Designing a small helical binder for a Spo0A homolog

How do you hold on to a surface where oily side chains lie right beside charged ones? Covering the oily groups is favorable, but taking water away from a polar group has a cost unless that group gets a new partner. That is the problem posed by this site on the stage 0 sporulation protein A homolog from a Clostridia bacterium. All structures and binding effects here are computed estimates, and none has been tested by experiment.

Here is the target: MSCLVAFNEEKTSSVLIVDDQAGITRLLAEVLKPEFSRVLTATSGQETLAIIAEERVSLLLLDVNMPGLDGLSVLKLLRNQGFDGPVILMTGFGEQVFSQQEMARLKVSGVLAKPFDLNELHQMIASCLSGAKKNCSNL

And here is our starting binder, a miniprotein of 73 residues: SPSSSERIKELLREYYAQQIKKYLRKKGIRDLEDFKRYKAYKVFRDKFMRTMGVSEEEAEEFIEEVFREYLAE

Folding the sequences together gives this model.
Amino acid sequence: MSCLVAFNEEKTSSVLIVDDQAGITRLLAEVLKPEFSRVLTATSGQETLAIIAEERVSLLLLDVNMPGLDGLSVLKLLRNQGFDGPVILMTGFGEQVFSQQEMARLKVSGVLAKPFDLNELHQMIASCLSGAKKNCSNL
Amino acid sequence: SPSSSERIKELLREYYAQQIKKYLRKKGIRDLEDFKRYKAYKVFRDKFMRTMGVSEEEAEEFIEEVFREYLAE
């Protein structure tokens, strides 16, 4: 029962990948397809807001440095609107240091510096989702 | 169509090339031997090796190829 339920929960999960570079969204969609029942992509902050308003999103991978509405601005708006899902931020190599206070206030689950290798990506995702597995096993 | 693994490797090459060029532009680096002295060079090489499953020599050749493309821009 519990093993079958855990497997089904994994298959009903969704990830939203947000990056203004369509190449990265295609890469991550191909990599994450086996792990999520739905993989959604967006190439702007405004598209991200529209998708989350209409779709259930279990994990958000969010690029910080986007033209127009940037990723931190997107995240602030999403949190104000009640989106409480885990968020992994993606940053450029050697760019941006986020304060501990800001990370905590926005409930950021992790940060990946680009370029990241696939092991880093999978480990970060597993870490961000392990809280749900932990809580399930403690019940 | 190509297998998922080959498609992912193609996308990874494009991704790494874009990230290396972005770094080079930001730092204004236009000499390969100068670039090799940066910590970033080793980081890009090592991550590419791990993700692609290639040798150090193969990763260095890839970065050199990307550098030549960058200089031609």
């Amino acid at each position: 029962m519990s093993c079958l339920v855990a497997f089904n929960e994994e298959k009903t999960s969704s990830v939203l990948i947000v990056d203004d570079q369509a190449g990265i969204t295609r890469l991550l969609a191909e990599v994450l397809k086996p792990e999520f029942s739905r993989v959604l992509t967006a190439t702007s902050g405004q598209e991200t807001l529209a998708i989350i308003a209409e779709e259930r999103v279990s994990l958000l991978l969010l690029d910080v440095n986007m033209p127009g509405l940037d990723g931190l601005s997107v995240l602030k708006l999403l949190r104000n609107q009640g989106f409480d899902g885990p968020v992994i931020l993606m940053t450029g190599f050697g760019e941006q240091v986020f304060s501990q206070q800001e990370m905590a206030r926005l409930k950021v689950s992790g940060v990946l510096a680009k370029p990241f290798d696939l092991n880093e990506l999978h480990q970060m995702i597993a870490s961000c989702l392990s809280g749900a597995k932990k809580n399930c096993s403690n019940l | 169509s190509p297998s998922s693994s080959e498609r992912i490797k193609e996308l990874l090459r494009e991704y790494y090339a874009q990230q290396i060029k972005k770094y080079l532009r930001k730092k204004g680096i236009r000499d390969l031997e100068d670039f090799k002295r940066y910590k970033a060079y080793k980081v890009f090489r090592d991550k590419f090796m791990r993700t692609m499953g290639v040798s150090e020599e193969e990763a260095e050749e890839f970065i050199e190829e990307v550098f030549r493309e960058y200089l031609a821009e």

The binder's first helix runs across target I24, L27, V31 and P115, while its third helix meets target F93, P115 and the acidic D117 and E120. Each step mutates the best binder so far, which we call the working design. Mutations always refer to the binder.

Step 1. We begin with S4R and K26R, and this variant is a stronger predicted binder than the starting design. Both positions are in the first helix. Binder S4 only grazes target E30, whereas R4 hydrogen bonds to the backbone of target E30 and V31 and rests against P34. Binder R26 keeps the lysine's salt bridge to target E95, lies against that residue, and adds a hydrogen bond to the backbone of target F93. Arginine's long reach and multiple donors plausibly suit these polar edges, though we cannot divide the credit. Both mutations go forward into the working design.

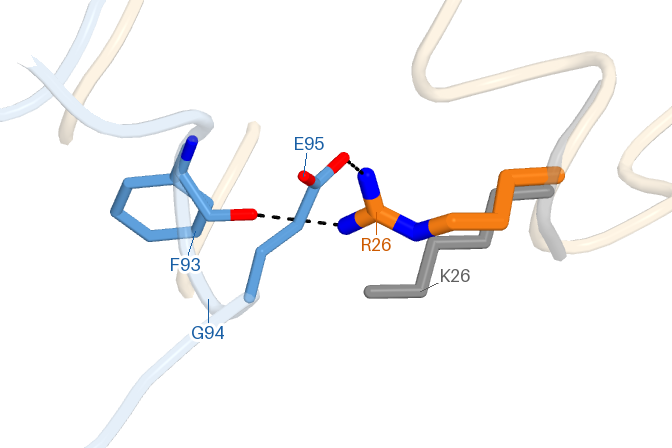
K26R near target F93, G94 and E95, with the old side chain in gray, the new one in orange and target residues in blue. Here and below, any dashes link polar atoms that lie close in one sampled model; the description keeps to bonds found in a majority of the models.

Step 2. Against the working design, L11Y with Q19A likely ties on binding. In the first helix, binder Y11 covers target R26, L27 and E30, just as the leucine does. Binder A19 still touches target P115 but gives up the glutamine's hydrogen bond to Q21. Either both changes matter little or they offset each other. We keep L11 and Q19.

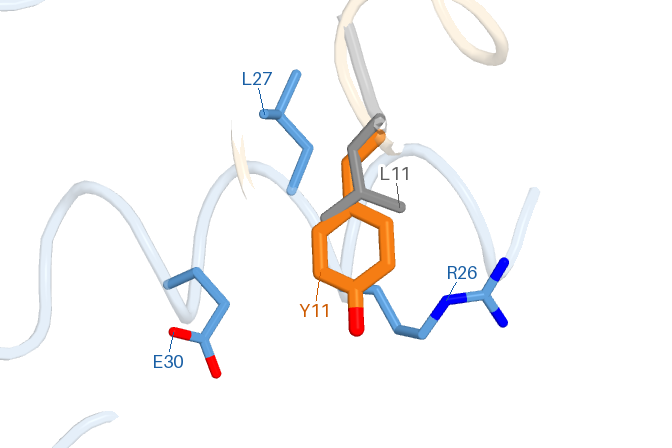
L11Y beside target R26, L27 and E30.

Step 3. After Y23M and A40E, the binder is expected to hold the target about as tightly as the working design does. Binder Y23, in the first helix, and A40, in the third, both lean on target F93. The methionine finds no lasting contact, while the glutamate still touches the ring. The tyrosine's contact therefore seems dispensable, at least in this combination. Neither mutation is kept.

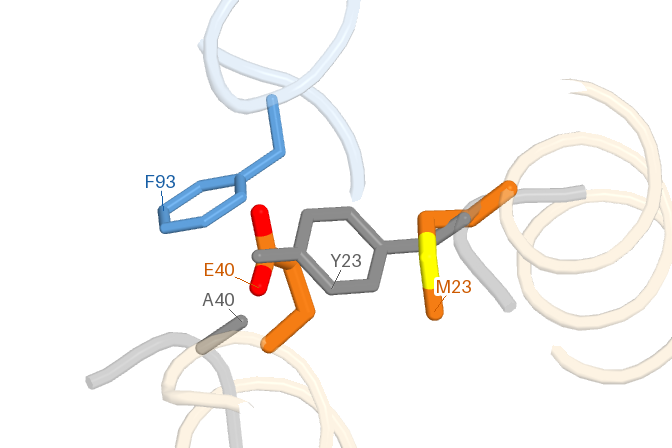
A40E and Y23M around target F93.

Step 4. Y16F is predicted to leave binding essentially unchanged. Binder Y16, in the first helix, sits against target P115 and hydrogen bonds to the backbone of F116. Phenylalanine keeps the proline contact but has no hydroxyl for the bond. Perhaps that bond is worth little more than the bonds to water it replaces. Y16 stays.

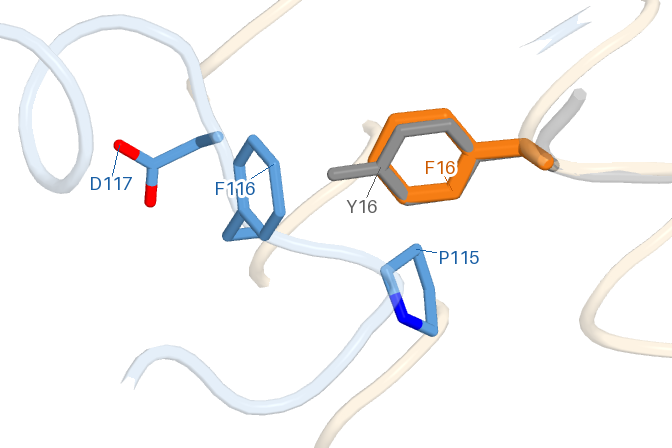
Y16F beside target P115, F116 and D117.

Step 5. Once L12G is made, the modeled binder grips the target about as tightly as the working design does. Binder L12 reaches from the first helix to target L27 and L118, while glycine only brushes L27. We might expect a penalty, especially since glycine also tends to destabilize helices, and the contacts do not explain its absence. We retain the leucine.

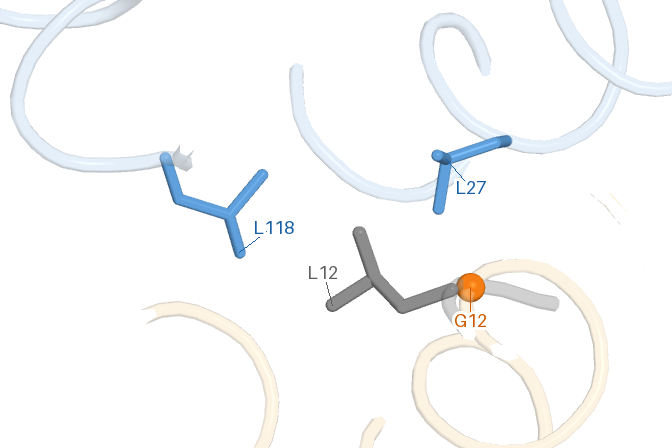
L12G facing target L27 and L118.

Step 6. In our calculations, K47V with T51V weakens binding. In the third helix, binder K47 hydrogen bonds to the backbone of target P115 and forms a salt bridge with E120, while T51 hydrogen bonds to the backbone of target L118. The valines merely touch target P115 and D117, respectively. Elsewhere, binder Q19 loses contact with target P115, and binder F44 with target F93. This acidic stretch probably favors polar partners, but the pair cannot tell us which mutation costs more. We keep K47 and T51.

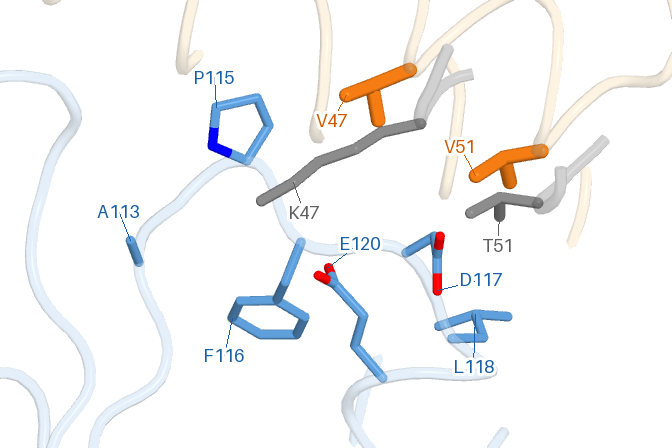
K47V and T51V along target A113, P115, F116, D117, L118 and E120.

Step 7. The F44Q variant is a weaker predicted binder than the working design. Binder F44, in the third helix, spans target F93 and P115, while glutamine reaches only the proline. A broad, nonpolar ring seems better suited to joining these two target rings than a flexible amide is. F44 stays.

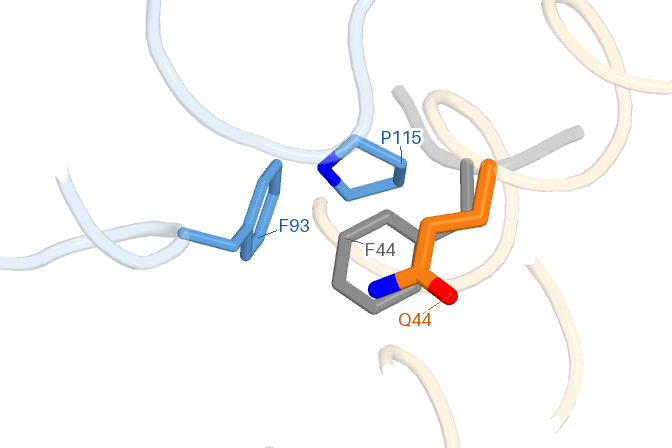
F44Q beside target F93 and P115.

Step 8. Against the working design, K22Y likely comes out even on binding. Binder K22, in the first helix, makes only glancing contact with target E95, and the tyrosine forms a hydrogen bond to it. At the edge of an interface, competition from water may leave such a bond with little net value. We keep the lysine.

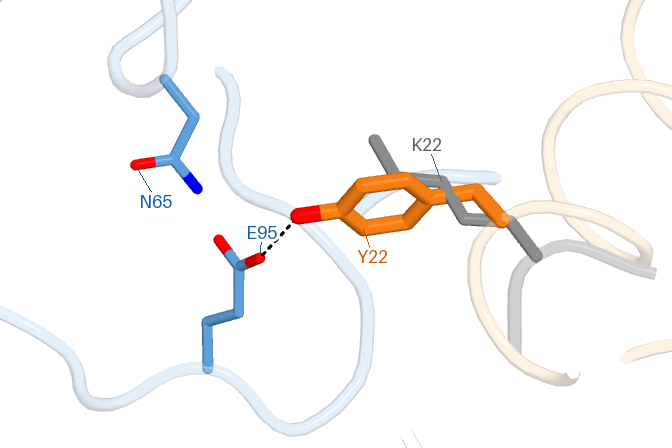
K22Y near target N65 and E95.

Step 9. After R4L, the binder is predicted to hold on about as tightly as the working design does. The arginine's hydrogen bonds to the backbone of target E30 and V31 disappear, along with its P34 contact, and leucine just skims target L118. Meanwhile, binder R7 settles against target E30, and binder K47 against target F116. Those adjustments may compensate, or the arginine may contribute little. R4 remains.

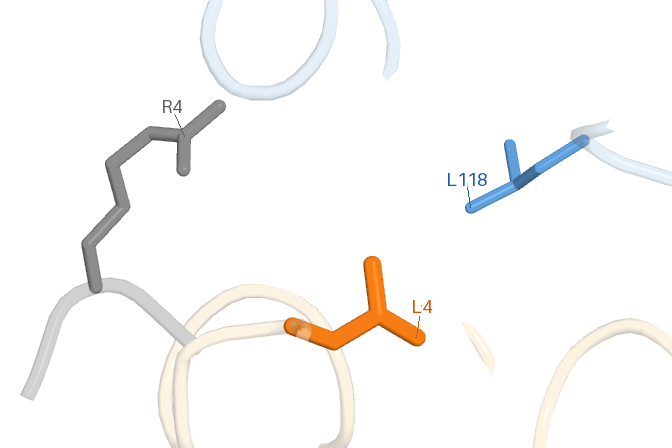
R4L near target L118, with the old binder overlaid on the new pose.

Step 10. F44K is predicted to make a poorer binder than the working design. Where binder F44 covers both target F93 and P115, lysine touches only F93, and the salt bridge from binder R26 to target E95 is also lost. As with glutamine, a polar chain reaches only part of the patch, which again suggests that this position needs nonpolar breadth. We keep F44.

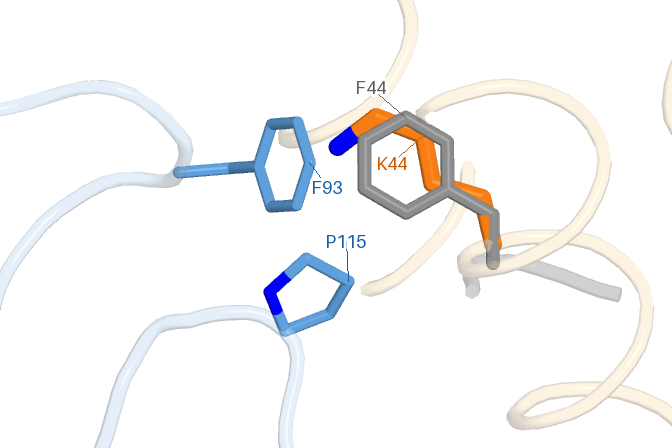
F44K beside target F93 and P115.

Step 11. Once F44L and R50Y are made, the binder is expected to grip more loosely than the working design does. Binder L44 still touches both target F93 and P115. Further along the third helix, binder Y50 trades the arginine's salt bridge with target D117 for contact with D117 and N119 and a hydrogen bond to N119. The smaller leucine, the missing charge, or both could be responsible. Neither mutation goes forward.

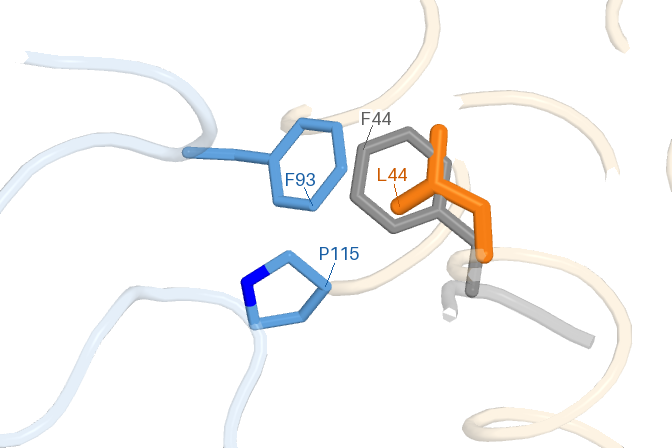
F44L beside target F93 and P115.

Step 12. In the models, R4Y leaves binding about where it is. The tyrosine rests on target L118, giving up the arginine's contacts with target E30, V31 and P34. Binder K47 gains contact with target F116, binder L11 loses it with target R26, and binder R7 no longer sits close to the like-charged target K33. Together with the leucine result, this suggests that position 4 is permissive. R4 stays.

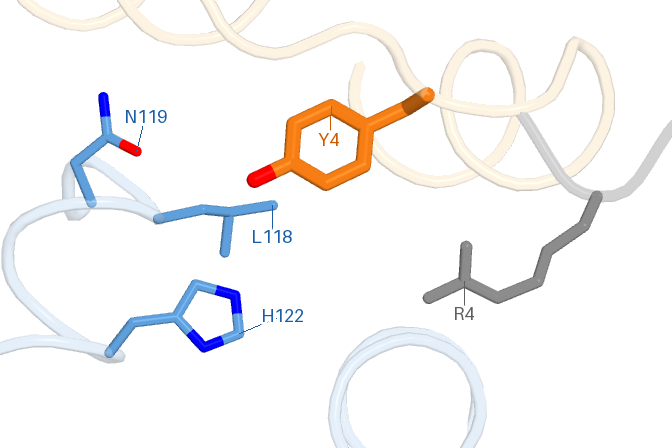
R4Y near target L118, N119 and H122, with the old binder overlaid on the new pose.

Step 13. As a variant of the working design, K47Y is a weaker predicted binder. The tyrosine lies along target P115, F116 and D117 and hydrogen bonds to E120, but the lysine's salt bridge and backbone hydrogen bond are gone. Binder Q19 also loses target P115, and binder R26 its salt bridge to target E95, while binder R7 is no longer near target K33. Broader contact apparently cannot replace a well-placed positive charge, a reading that also fits the valine variant. We keep K47.

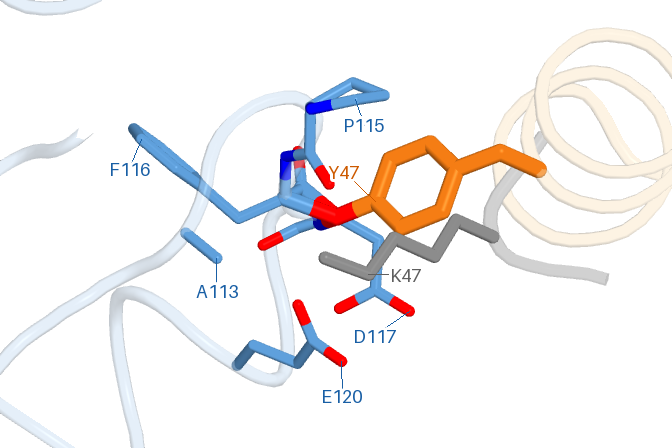
K47Y along target A113, P115, F116, D117 and E120.

Step 14. Against the working design, A40R likely ties on binding. Like the alanine, binder R40 touches target F93, and it adds a hydrogen bond to the backbone of target K114. Binder K27 and K47 gain contact with target F93 and P115, respectively. However, binder V43 loses F93, Q19 loses P115, and R26 loses its salt bridge to target E95. The gains and losses may simply cancel, and A40 stays.

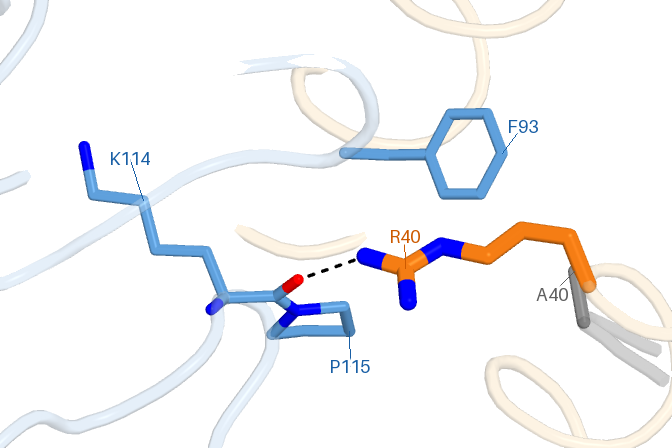
A40R among target F93, K114 and P115.

Step 15. After A40E alone, the modeled binder holds the target more loosely than the working design does. Alanine and glutamate both touch target F93, so the contacts offer no explanation. A negative charge may be unwelcome beside that ring, yet the same mutation ties when paired with Y23M, so any penalty seems to depend on its neighbors. We keep the alanine.

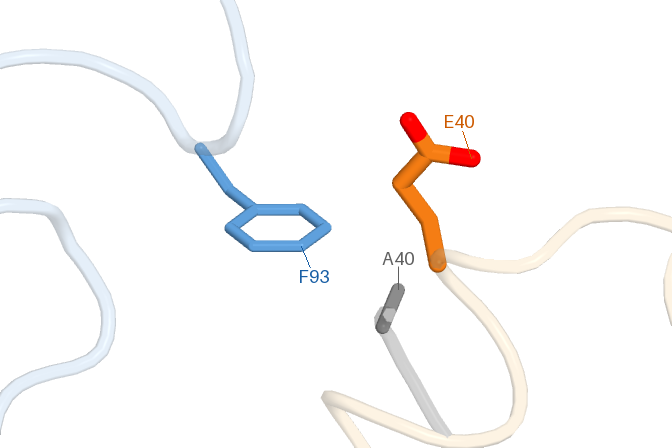
A40E beside target F93.

Step 16. Y15F is predicted to make a far better binder than the working design. Binder Y15, in the first helix, nestles among target I24, L27, K114 and P115. Phenylalanine keeps all of these contacts and also reaches target F116. The likely reason is that the hydroxyl is costly to bury in this largely nonpolar pocket, and removing it lets the ring seat better. Compare neighboring position 16, where the hydroxyl has a bonding partner and the same swap makes no apparent difference. F15 joins the working design.

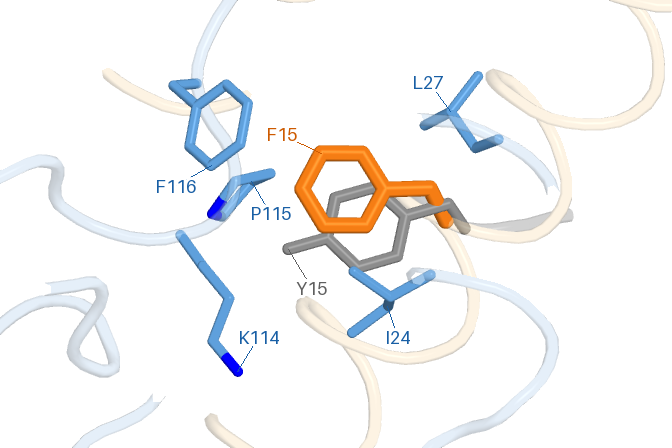
Y15F among target I24, L27, K114, P115 and F116.

The best design overall carries S4R, Y15F and K26R. It is predicted to bind far better than the start, and its interface is modeled with confidence.

Here is its sequence: SPSRSERIKELLREFYAQQIKKYLRRKGIRDLEDFKRYKAYKVFRDKFMRTMGVSEEEAEEFIEEVFREYLAE

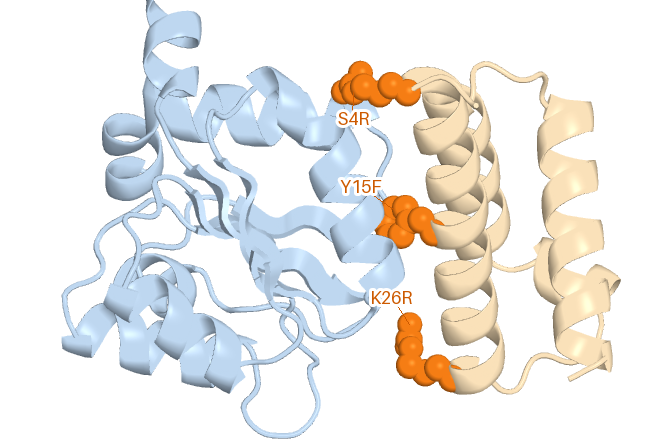
The whole final complex, with the target in pale blue, the binder in pale orange and the side chains that differ from the start as orange spheres.

So what does this target want? The predictions favor a nonpolar, aromatic center, with binder F15 in the pocket around target I24, L27, P115 and F116, and binder F44 spanning target F93 and P115. Toward the acidic rim they favor positive charge, most clearly binder K47 opposite target E120. Binder R26 opposite target E95, R50 opposite D117 and T51 at the L118 backbone fit that polar picture, although each is changed only alongside another mutation.

Binder positions 4, 12, 16 and 22 tolerate the replacements tried, and an extra hydrogen bond is no guarantee of a predicted gain. The models argue against a hydroxyl on the ring at 15, a polar side chain at 44, a neutral replacement at 47, and glutamate at 40 while Y23 is present.